The target is a bacterial oxidized purine nucleoside triphosphate hydrolase.

Target sequence: MKIDWERWVPKDRAVLTFIRCAGRLLLIVKKRGLGQGKVNAPGGRIEASETPEQAAVRETREEVGLTPAGLRAAGCLDFAFADGYSLSCRVFTADGFSGVLTETDEAAPFWCAETDIPYDRMWADDRLWIPLMLDGKGFEGRFIFDGDRMLWHRLTITRQ

Starting binder sequence: MSELDRDFSGMSPEELEAEFDRVDGELFRRYGGSDNPKAFWEYVRFNNALSRLVEEALRAKRR

Folding the sequences together gives this model.
């Protein structure tokens, strides 16, 4: 499988939002959709009328009941799947939040120690870029997947 | 888990954070590292419930 990344256009655009508080990340177990059963962060597709930041706030509220504060863009991840699906994801961190943490039909949330991230329950790429995110670095990643198996990747530090 | 029945009202904010870390660390060691999917779900839900009890205790101190 070869991708012309210069001309690549994703089928979907999405966001992920990592709220950081007291040495912990807010993570979820996904109940539905792509990656059902995996650990991830709150996130989802960007709607046509939204900025990525607006989608990050909306999806976090919808999935876990929290409104993130102090959003900062951390990186961008491009995924091509062997079945022809594709997704470009904008990654945010947040240093605060408001609201009451709630399990929803979409997600079961939990506060995960940054030192004990359960990478074996996550997509295979997460262990490559989450450490960069936690270290405050900017990044761009490109990944090719066949189901859950990462076939190829390229990861570039874009800041610091 | 008997940790969810505890009264946190006498703890300072610093004590609440430390107690959350202690209890969560024990729960993660017992359930969170298991290959059993059911045990991991129990950890996730206990973590959420514990964090809400701690949050409620923190809010009560602002009154």
């Amino acid at each position: 499988m070869k991708i012309d990344w210069e001309r690549w256009v994703p089928k979907d655009r999405a966001v992920l939002t990592f709220i950081r508080c007291a040495g912990r990340l807010l993570l979820i177990v996904k109940k539905r959709g792509l990656g059902q059963g995996k650990v991830n962060a709150p996130g989802g597709r960007i709607e046509a009328s939204e900025t990525p930041e607006q989608a990050a706030v909306r999806e976090t509220r919808e999935e876990v009941g929290l409104t993130p504060a102090g959003l900062r863009a951390a990186g961008c991840l491009d995924f091509a799947f062997a079945d022809g699906y594709s997704l470009s994801c904008r990654v945010f961190t947040a240093d605060g939040f408001s609201g009451v943490l709630t399990e929803t039909d979409e997600a079961a949330p939990f506060w995960c120690a940054e030192t004990d991230i359960p990478y074996d329950r996550m997509w295979a790429d997460d262990r490559l870029w989450i450490p960069l995110m936690l270290d405050g670095k900017g990044f761009e990643g490109r990944f090719i997947f066949d189901g859950d198996r990462m076939l190829w990747h390229r990861l570039t530090i874009t800041r610091q | 888990m008997s940790e969810l029945d505890r009264d946190f009202s006498g703890m300072s904010p610093e004590e609440l954070e430390a107690e959350f870390d202690r209890v969560d660390g024990e729960l993660f060691r017992r359930y969170g590292g298991s290959d059993n999917p059911k045990a991991f779900w129990e950890y996730v839900r206990f973590n959420n419930a514990l964090s809400r009890l701690v949050e409620e205790a923190l809010r009560a101190k602002r009154r």

All structures and effects on binding described here are computed predictions, with no laboratory measurement behind them.

The first design, F20W+Y43L+R52A, is a far poorer predicted binder than the starting baseline. Originally, F20 on the binder's first helix rests against target R24, while on the second helix Y43 lies against target F110 and R52 grazes target L101. The variant cannot be placed reliably on the target. Enlarging one aromatic side chain and removing another may spoil the fit, though the three mutations cannot be judged separately.

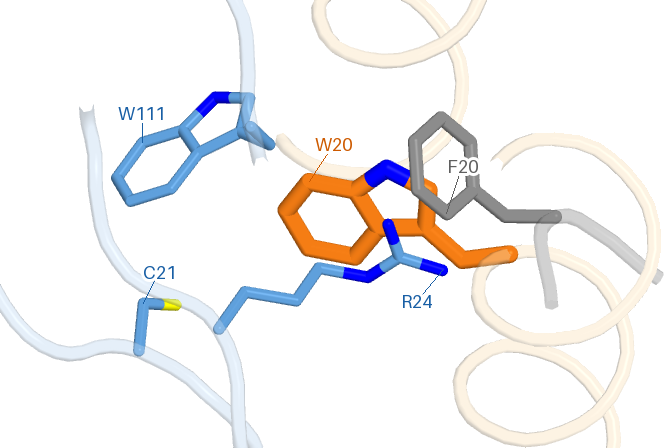
F20W beside target C21, R24 and W111, with the old side chain in gray, the new one in orange and target residues in blue. Dashes in these pictures mark polar contacts in a single prediction; only those that persist from model to model count as bonds in the text.

N48R+R52E scores about level with the baseline. Binder N48 hydrogen bonds to the backbone of target P109, whereas arginine reaches target E103 and forms a salt bridge. E52 only brushes target L101, as R52 did, and an unfavorable approach between binder R45 and target K31, both positive, disappears. The gains and losses may simply cancel, and the baseline stays.

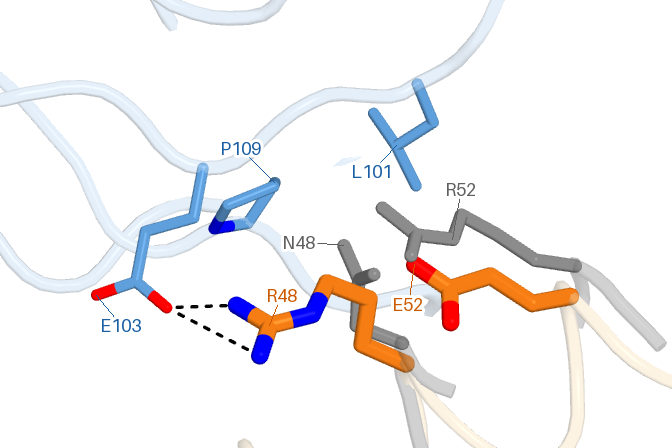
N48R+R52E with target L101, E103 and P109.

With D24E+Y43W, the modelled interface deteriorates sharply. In the baseline, binder D24 forms a salt bridge with target R24, and Y43 sits against target F110. Each replacement keeps the general chemistry but is larger, and no dependable binding mode emerges. There may be too little room for one or both.

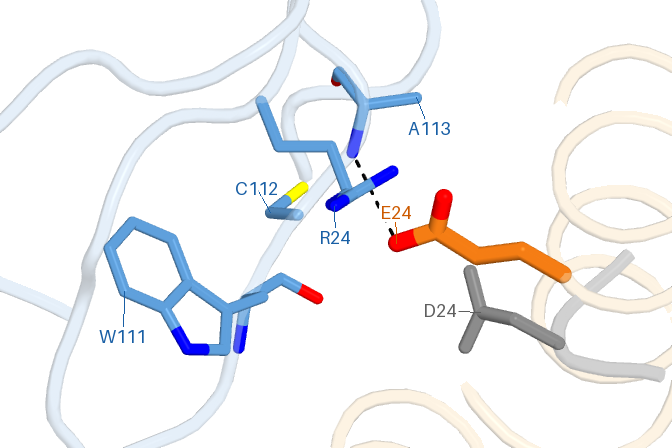
D24E near target R24, W111, C112 and A113.

F20L+R52H is expected to reduce affinity. Leucine takes away the flat ring that binder F20 lays against target R24, and histidine shortens a side chain that hardly reaches target L101. The resulting placement is uncertain. Aromatic rings pair well with arginine, which makes F20L a plausible cause, but it is not tested alone.

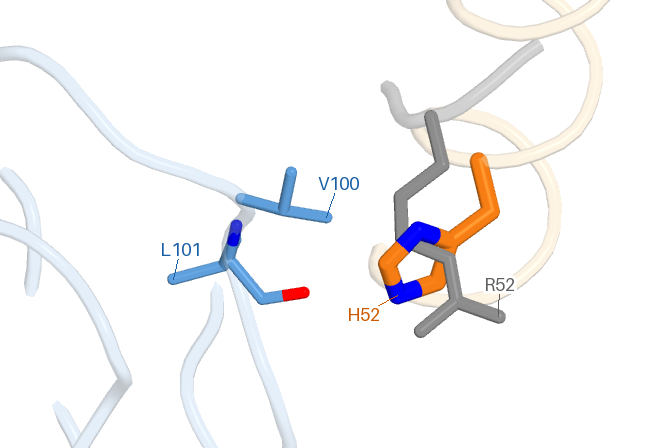
R52H next to target V100 and L101.

D24V+F40E scores far below the baseline, with no trustworthy complex. Binder F40, on the second helix, nestles among target V29, V39, F110 and R121. Glutamate puts a charge into that largely nonpolar patch, where shedding water would be costly. Meanwhile, valine at binder position 24 cannot keep the salt bridge to target R24. Either change could be damaging.

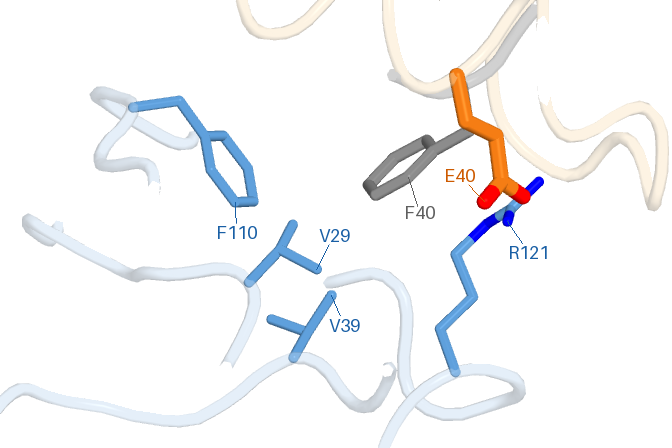
F40E, overlaid on the earlier design's pose, with target V29, V39, F110 and R121.

W41V+V44I is expected to be a much weaker binder. The binder's W41 covers target V29, K31 and A108, and one helical turn along, V44 fits against target V29, A108 and F110. The variant has no well-defined position on the target. Both replacements are hydrophobic, so shape is the likelier problem: valine covers much less than tryptophan, and isoleucine may crowd a snug site.

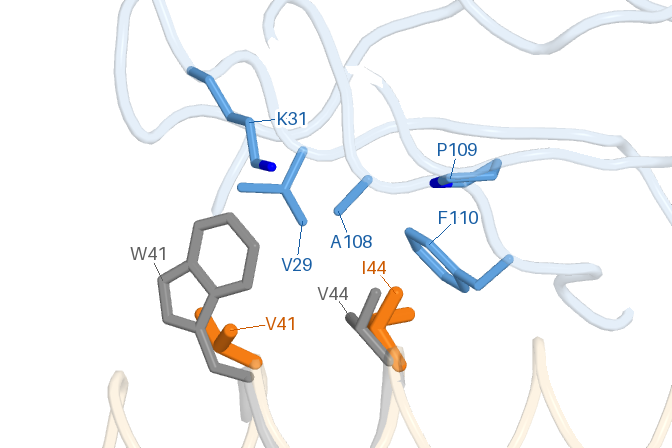
W41V+V44I, overlaid on the earlier design's pose, with target V29, K31, A108, P109 and F110.

The combination E17D+D24S+F28I is also a far poorer predicted binder, with unresolved docking. Along the binder's first helix, E17 skims target A22, D24 pairs with target R24, and F28 leans on target D116. All three side chains get smaller, so this face of the helix may no longer reach the target well.

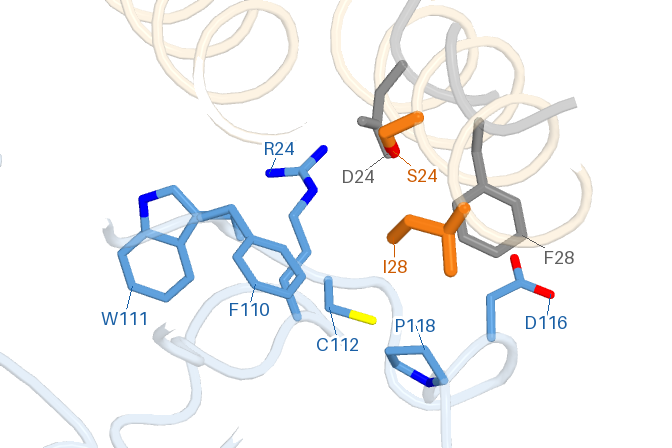
D24S+F28I with target R24, F110, W111, C112, D116 and P118.

For D21E+N48V, the modelled interface deteriorates. Binder D21 makes a salt bridge with target R24, but the longer glutamate only glances off target A22 and R24 despite having the same charge. Valine at binder position 48 trades the hydrogen bond to target P109 for nonpolar contact with target L101. That contact apparently does not make up for the lost polar interactions.

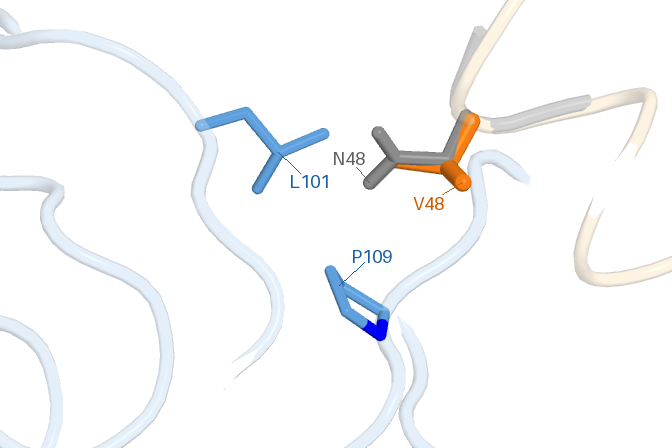
N48V beside target L101 and P109.

F28D+S51F is expected to reduce affinity greatly, and the model finds no convincing arrangement. Aspartate replaces the binder ring that rests on target D116, potentially bringing like charges together. Binder S51, on the second helix, has only slight contact with target L101 and W111, and phenylalanine may be too large for that gap.

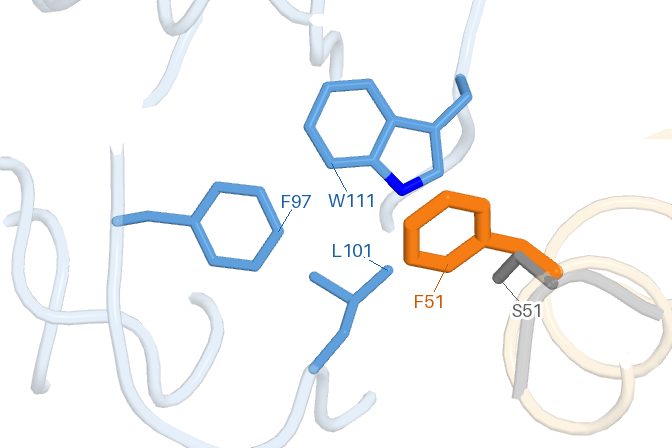
S51F among target F97, L101 and W111.

F20M+D35N scores well below the baseline. Flexible methionine replaces the binder ring lying against target R24, and asparagine neutralizes D35, a binder loop residue at the fringe of target R121. No reliable pose remains to inspect. Every substitution of F20 so far has accompanied a decline, suggesting that phenylalanine suits the site, although each came with other mutations.

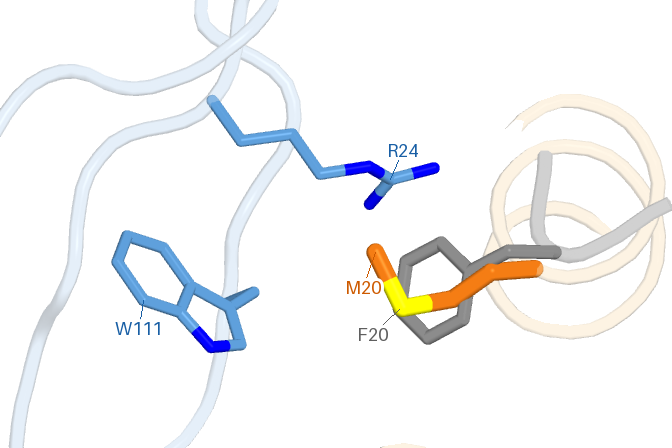
F20M near target R24 and W111.

D21N+V44L is a much poorer predicted binder, again without a settled placement. Asparagine removes the charge that binder D21 offers target R24. Leucine, like isoleucine earlier, adds bulk where binder V44 meets target V29, A108 and F110. Even these conservative changes could matter if the site depends on a specific charge pair and a close fit.

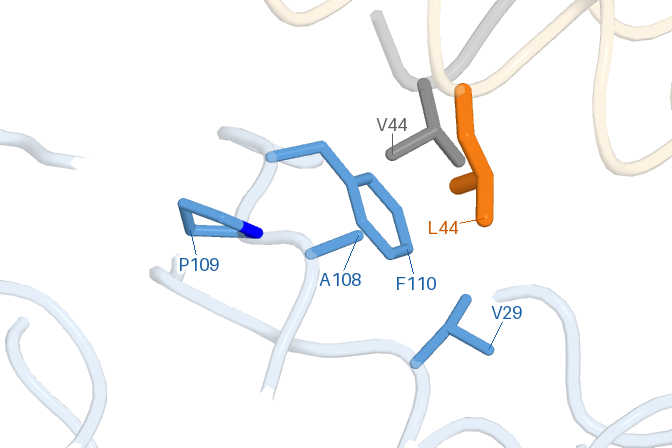
V44L with target V29, A108, P109 and F110.

N48L+S51A is expected to be a far stronger binder, and it becomes the baseline. Binder position 48 gives up its hydrogen bond to target P109, and the leucine instead lies across target L101, E103 and P109. It reaches more of this surface than valine or arginine did, which may explain the gain, though S51A could contribute too. A51 keeps a light touch on target L101 and W111. Elsewhere, binder E17 settles against target A22 and F20 gains target W111, while F40 loses target V29.

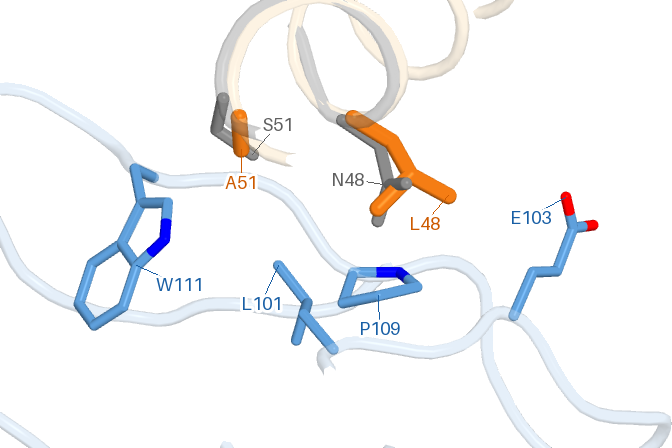
N48L+S51A with target L101, E103, P109 and W111.

E17F+F40S+W41M scores far below this new baseline, and its position on the target is unclear. Binder F40 had engaged target V39, F110 and R121, and W41 had covered target V29 and A108. Removing both rings probably strips away much of the nonpolar interface. Phenylalanine also adds bulk where binder E17 meets target A22, with an effect that cannot be separated.

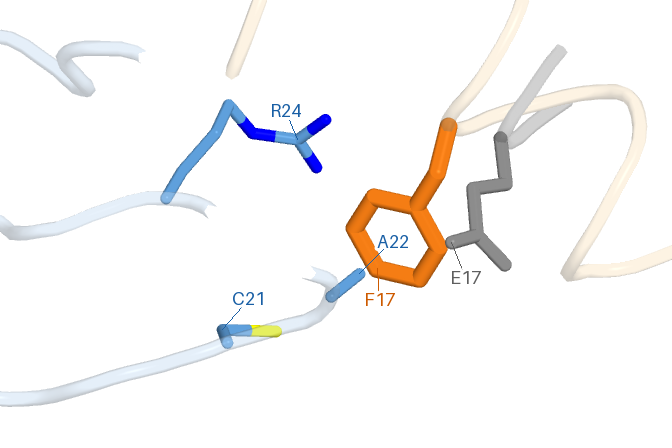
E17F beside target C21, A22 and R24.

F28K+G32W+N47K is expected to weaken binding severely, leaving no credible docked structure. Binder N47 contacts target F110 and W111 and hydrogen bonds to the W111 backbone, a geometry that the longer, charged lysine is unlikely to copy. The binder also loses its ring against target D116 and gains a bulky one at G32, close to target R121.

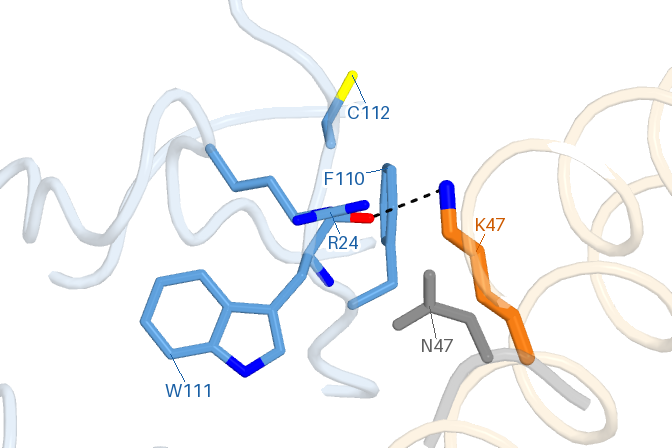
N47K with target R24, F110, W111 and C112.

With R52F+E55W, the modelled interface deteriorates markedly. In the current baseline, binder R52 hydrogen bonds to the backbone of target L101, while E55 makes no lasting contact. Neither new aromatic side chain finds a stable partner, and the hydrogen bond is gone. Binder E17 and D24 also lose their packing against target A22 and R24, respectively. Added hydrophobic surface seems of little use without something to rest on.

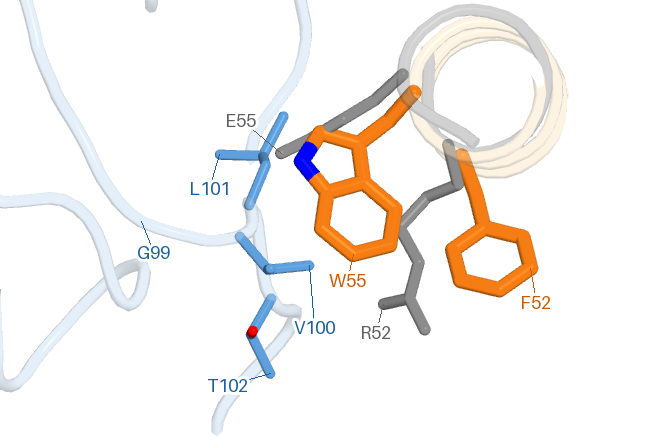
R52F+E55W near target G99, V100, L101 and T102.

D24N+F28W is a better predicted binder and takes over as the baseline, keeping L48 and A51. Binder N24 drops the salt bridge to target R24 and hydrogen bonds to the backbone of target W111, while W28 rests on target D116 as phenylalanine did. Binder E17 moves from target A22 to R24, making a salt bridge and a backbone hydrogen bond, and binder Y43 gains a bond to the target W111 backbone. Asparagine keeps aspartate's size and can donate a hydrogen bond, which may be why it fits where glutamate, valine and serine did not appear to. The larger ring at position 28 could equally be helping.

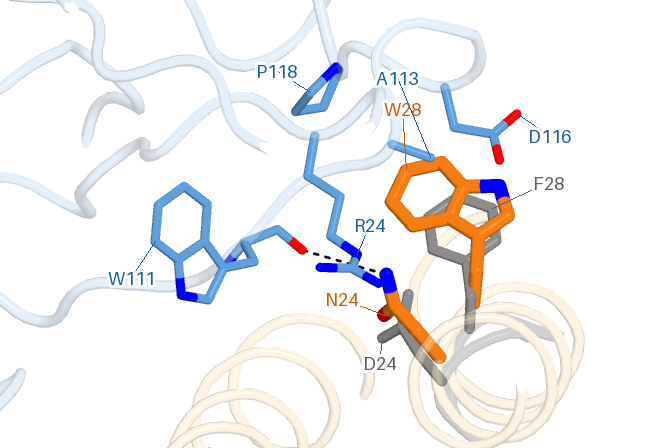
D24N+F28W with target R24, W111, A113, D116 and P118.

G33A+D35A+E55D scores above the baseline, and all three mutations carry forward. The contacts offer little explanation. Binder position 33 stays clear of the target, A35 remains at the margin of target R121, and D55 just reaches target V100. Alanine favors helices more than glycine does, so G33A might steady the end of the first helix, but this is conjecture.

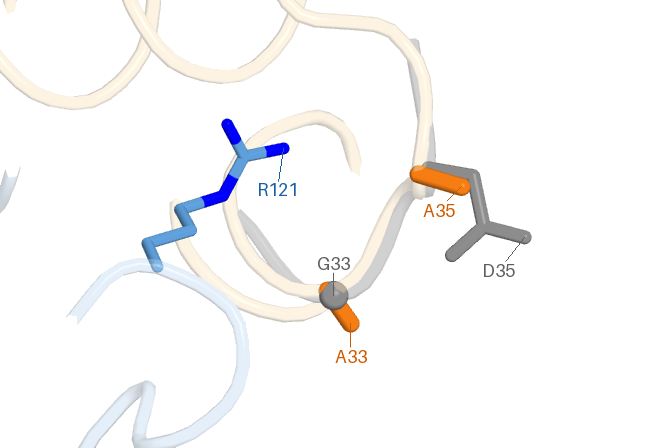
G33A+D35A near target R121.

V54I+R62A leaves predicted binding essentially unchanged. Both positions lie on the binder's second helix, and neither holds a consistent contact with the target before or after mutation, which fits the neutral result. The baseline is retained.

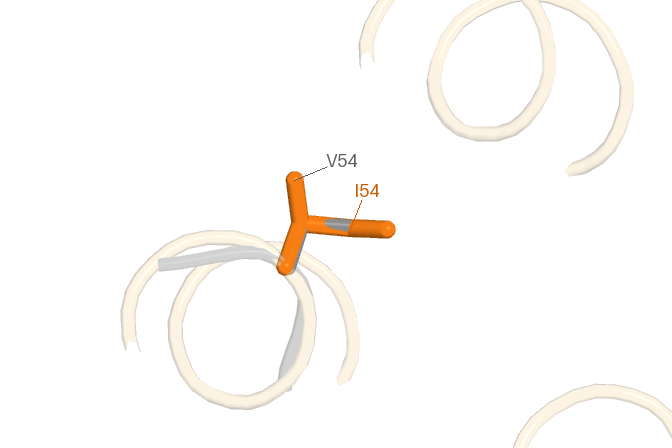
V54I, with no target residue close enough to be drawn.

The best design overall therefore combines D24N+F28W+G33A+D35A+N48L+S51A+E55D. It is a far better predicted binder than the starting sequence, and its interface is modelled with confidence.

Final binder sequence: MSELDRDFSGMSPEELEAEFDRVNGELWRRYGASANPKAFWEYVRFNLALARLVDEALRAKRR

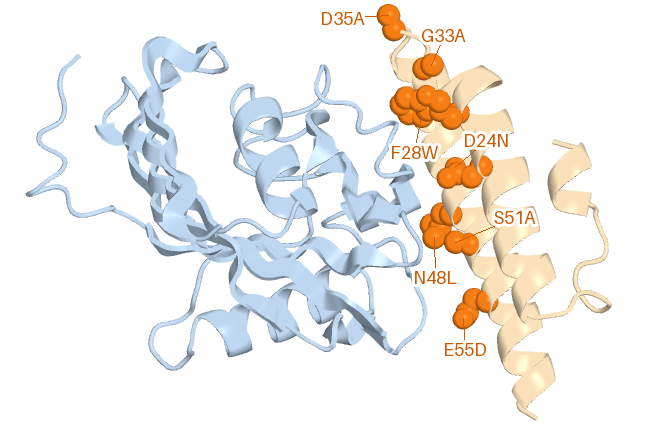
The whole final complex, with the target in pale blue, the binder in pale orange and side chains that differ from the start as orange spheres.

The predictions favor a binder whose second helix covers the target strand from A108 to W111 with closely fitting side chains. That means aromatics at binder positions 40, 41 and 43, with F40 reaching target V39, F110, P118 and R121, and W41 covering target V29 and A108. A compact valine suits position 44, leucine at 48 spans target L101, E103 and P109, and a small residue suits 51.

Polar partners complete the modelled interface. The backbone of target W111 bonds to binder N24, Y43 and N47. Target R24 takes salt bridges from binder E17 and D21 and lies against the ring of F20, while binder W28 rests on target D116. Around the edges, binder R45 pairs with target E103, and binder S34, R52 and R59 hydrogen bond to target R121, L101 and G99, respectively.

The predictions disfavor shrinking or charging the interface aromatics, enlarging binder positions 44 or 51, altering D21 or N47, and adding rings that have no partner. Since every design changes several residues at once, these preferences are firmer as a pattern than for any single position.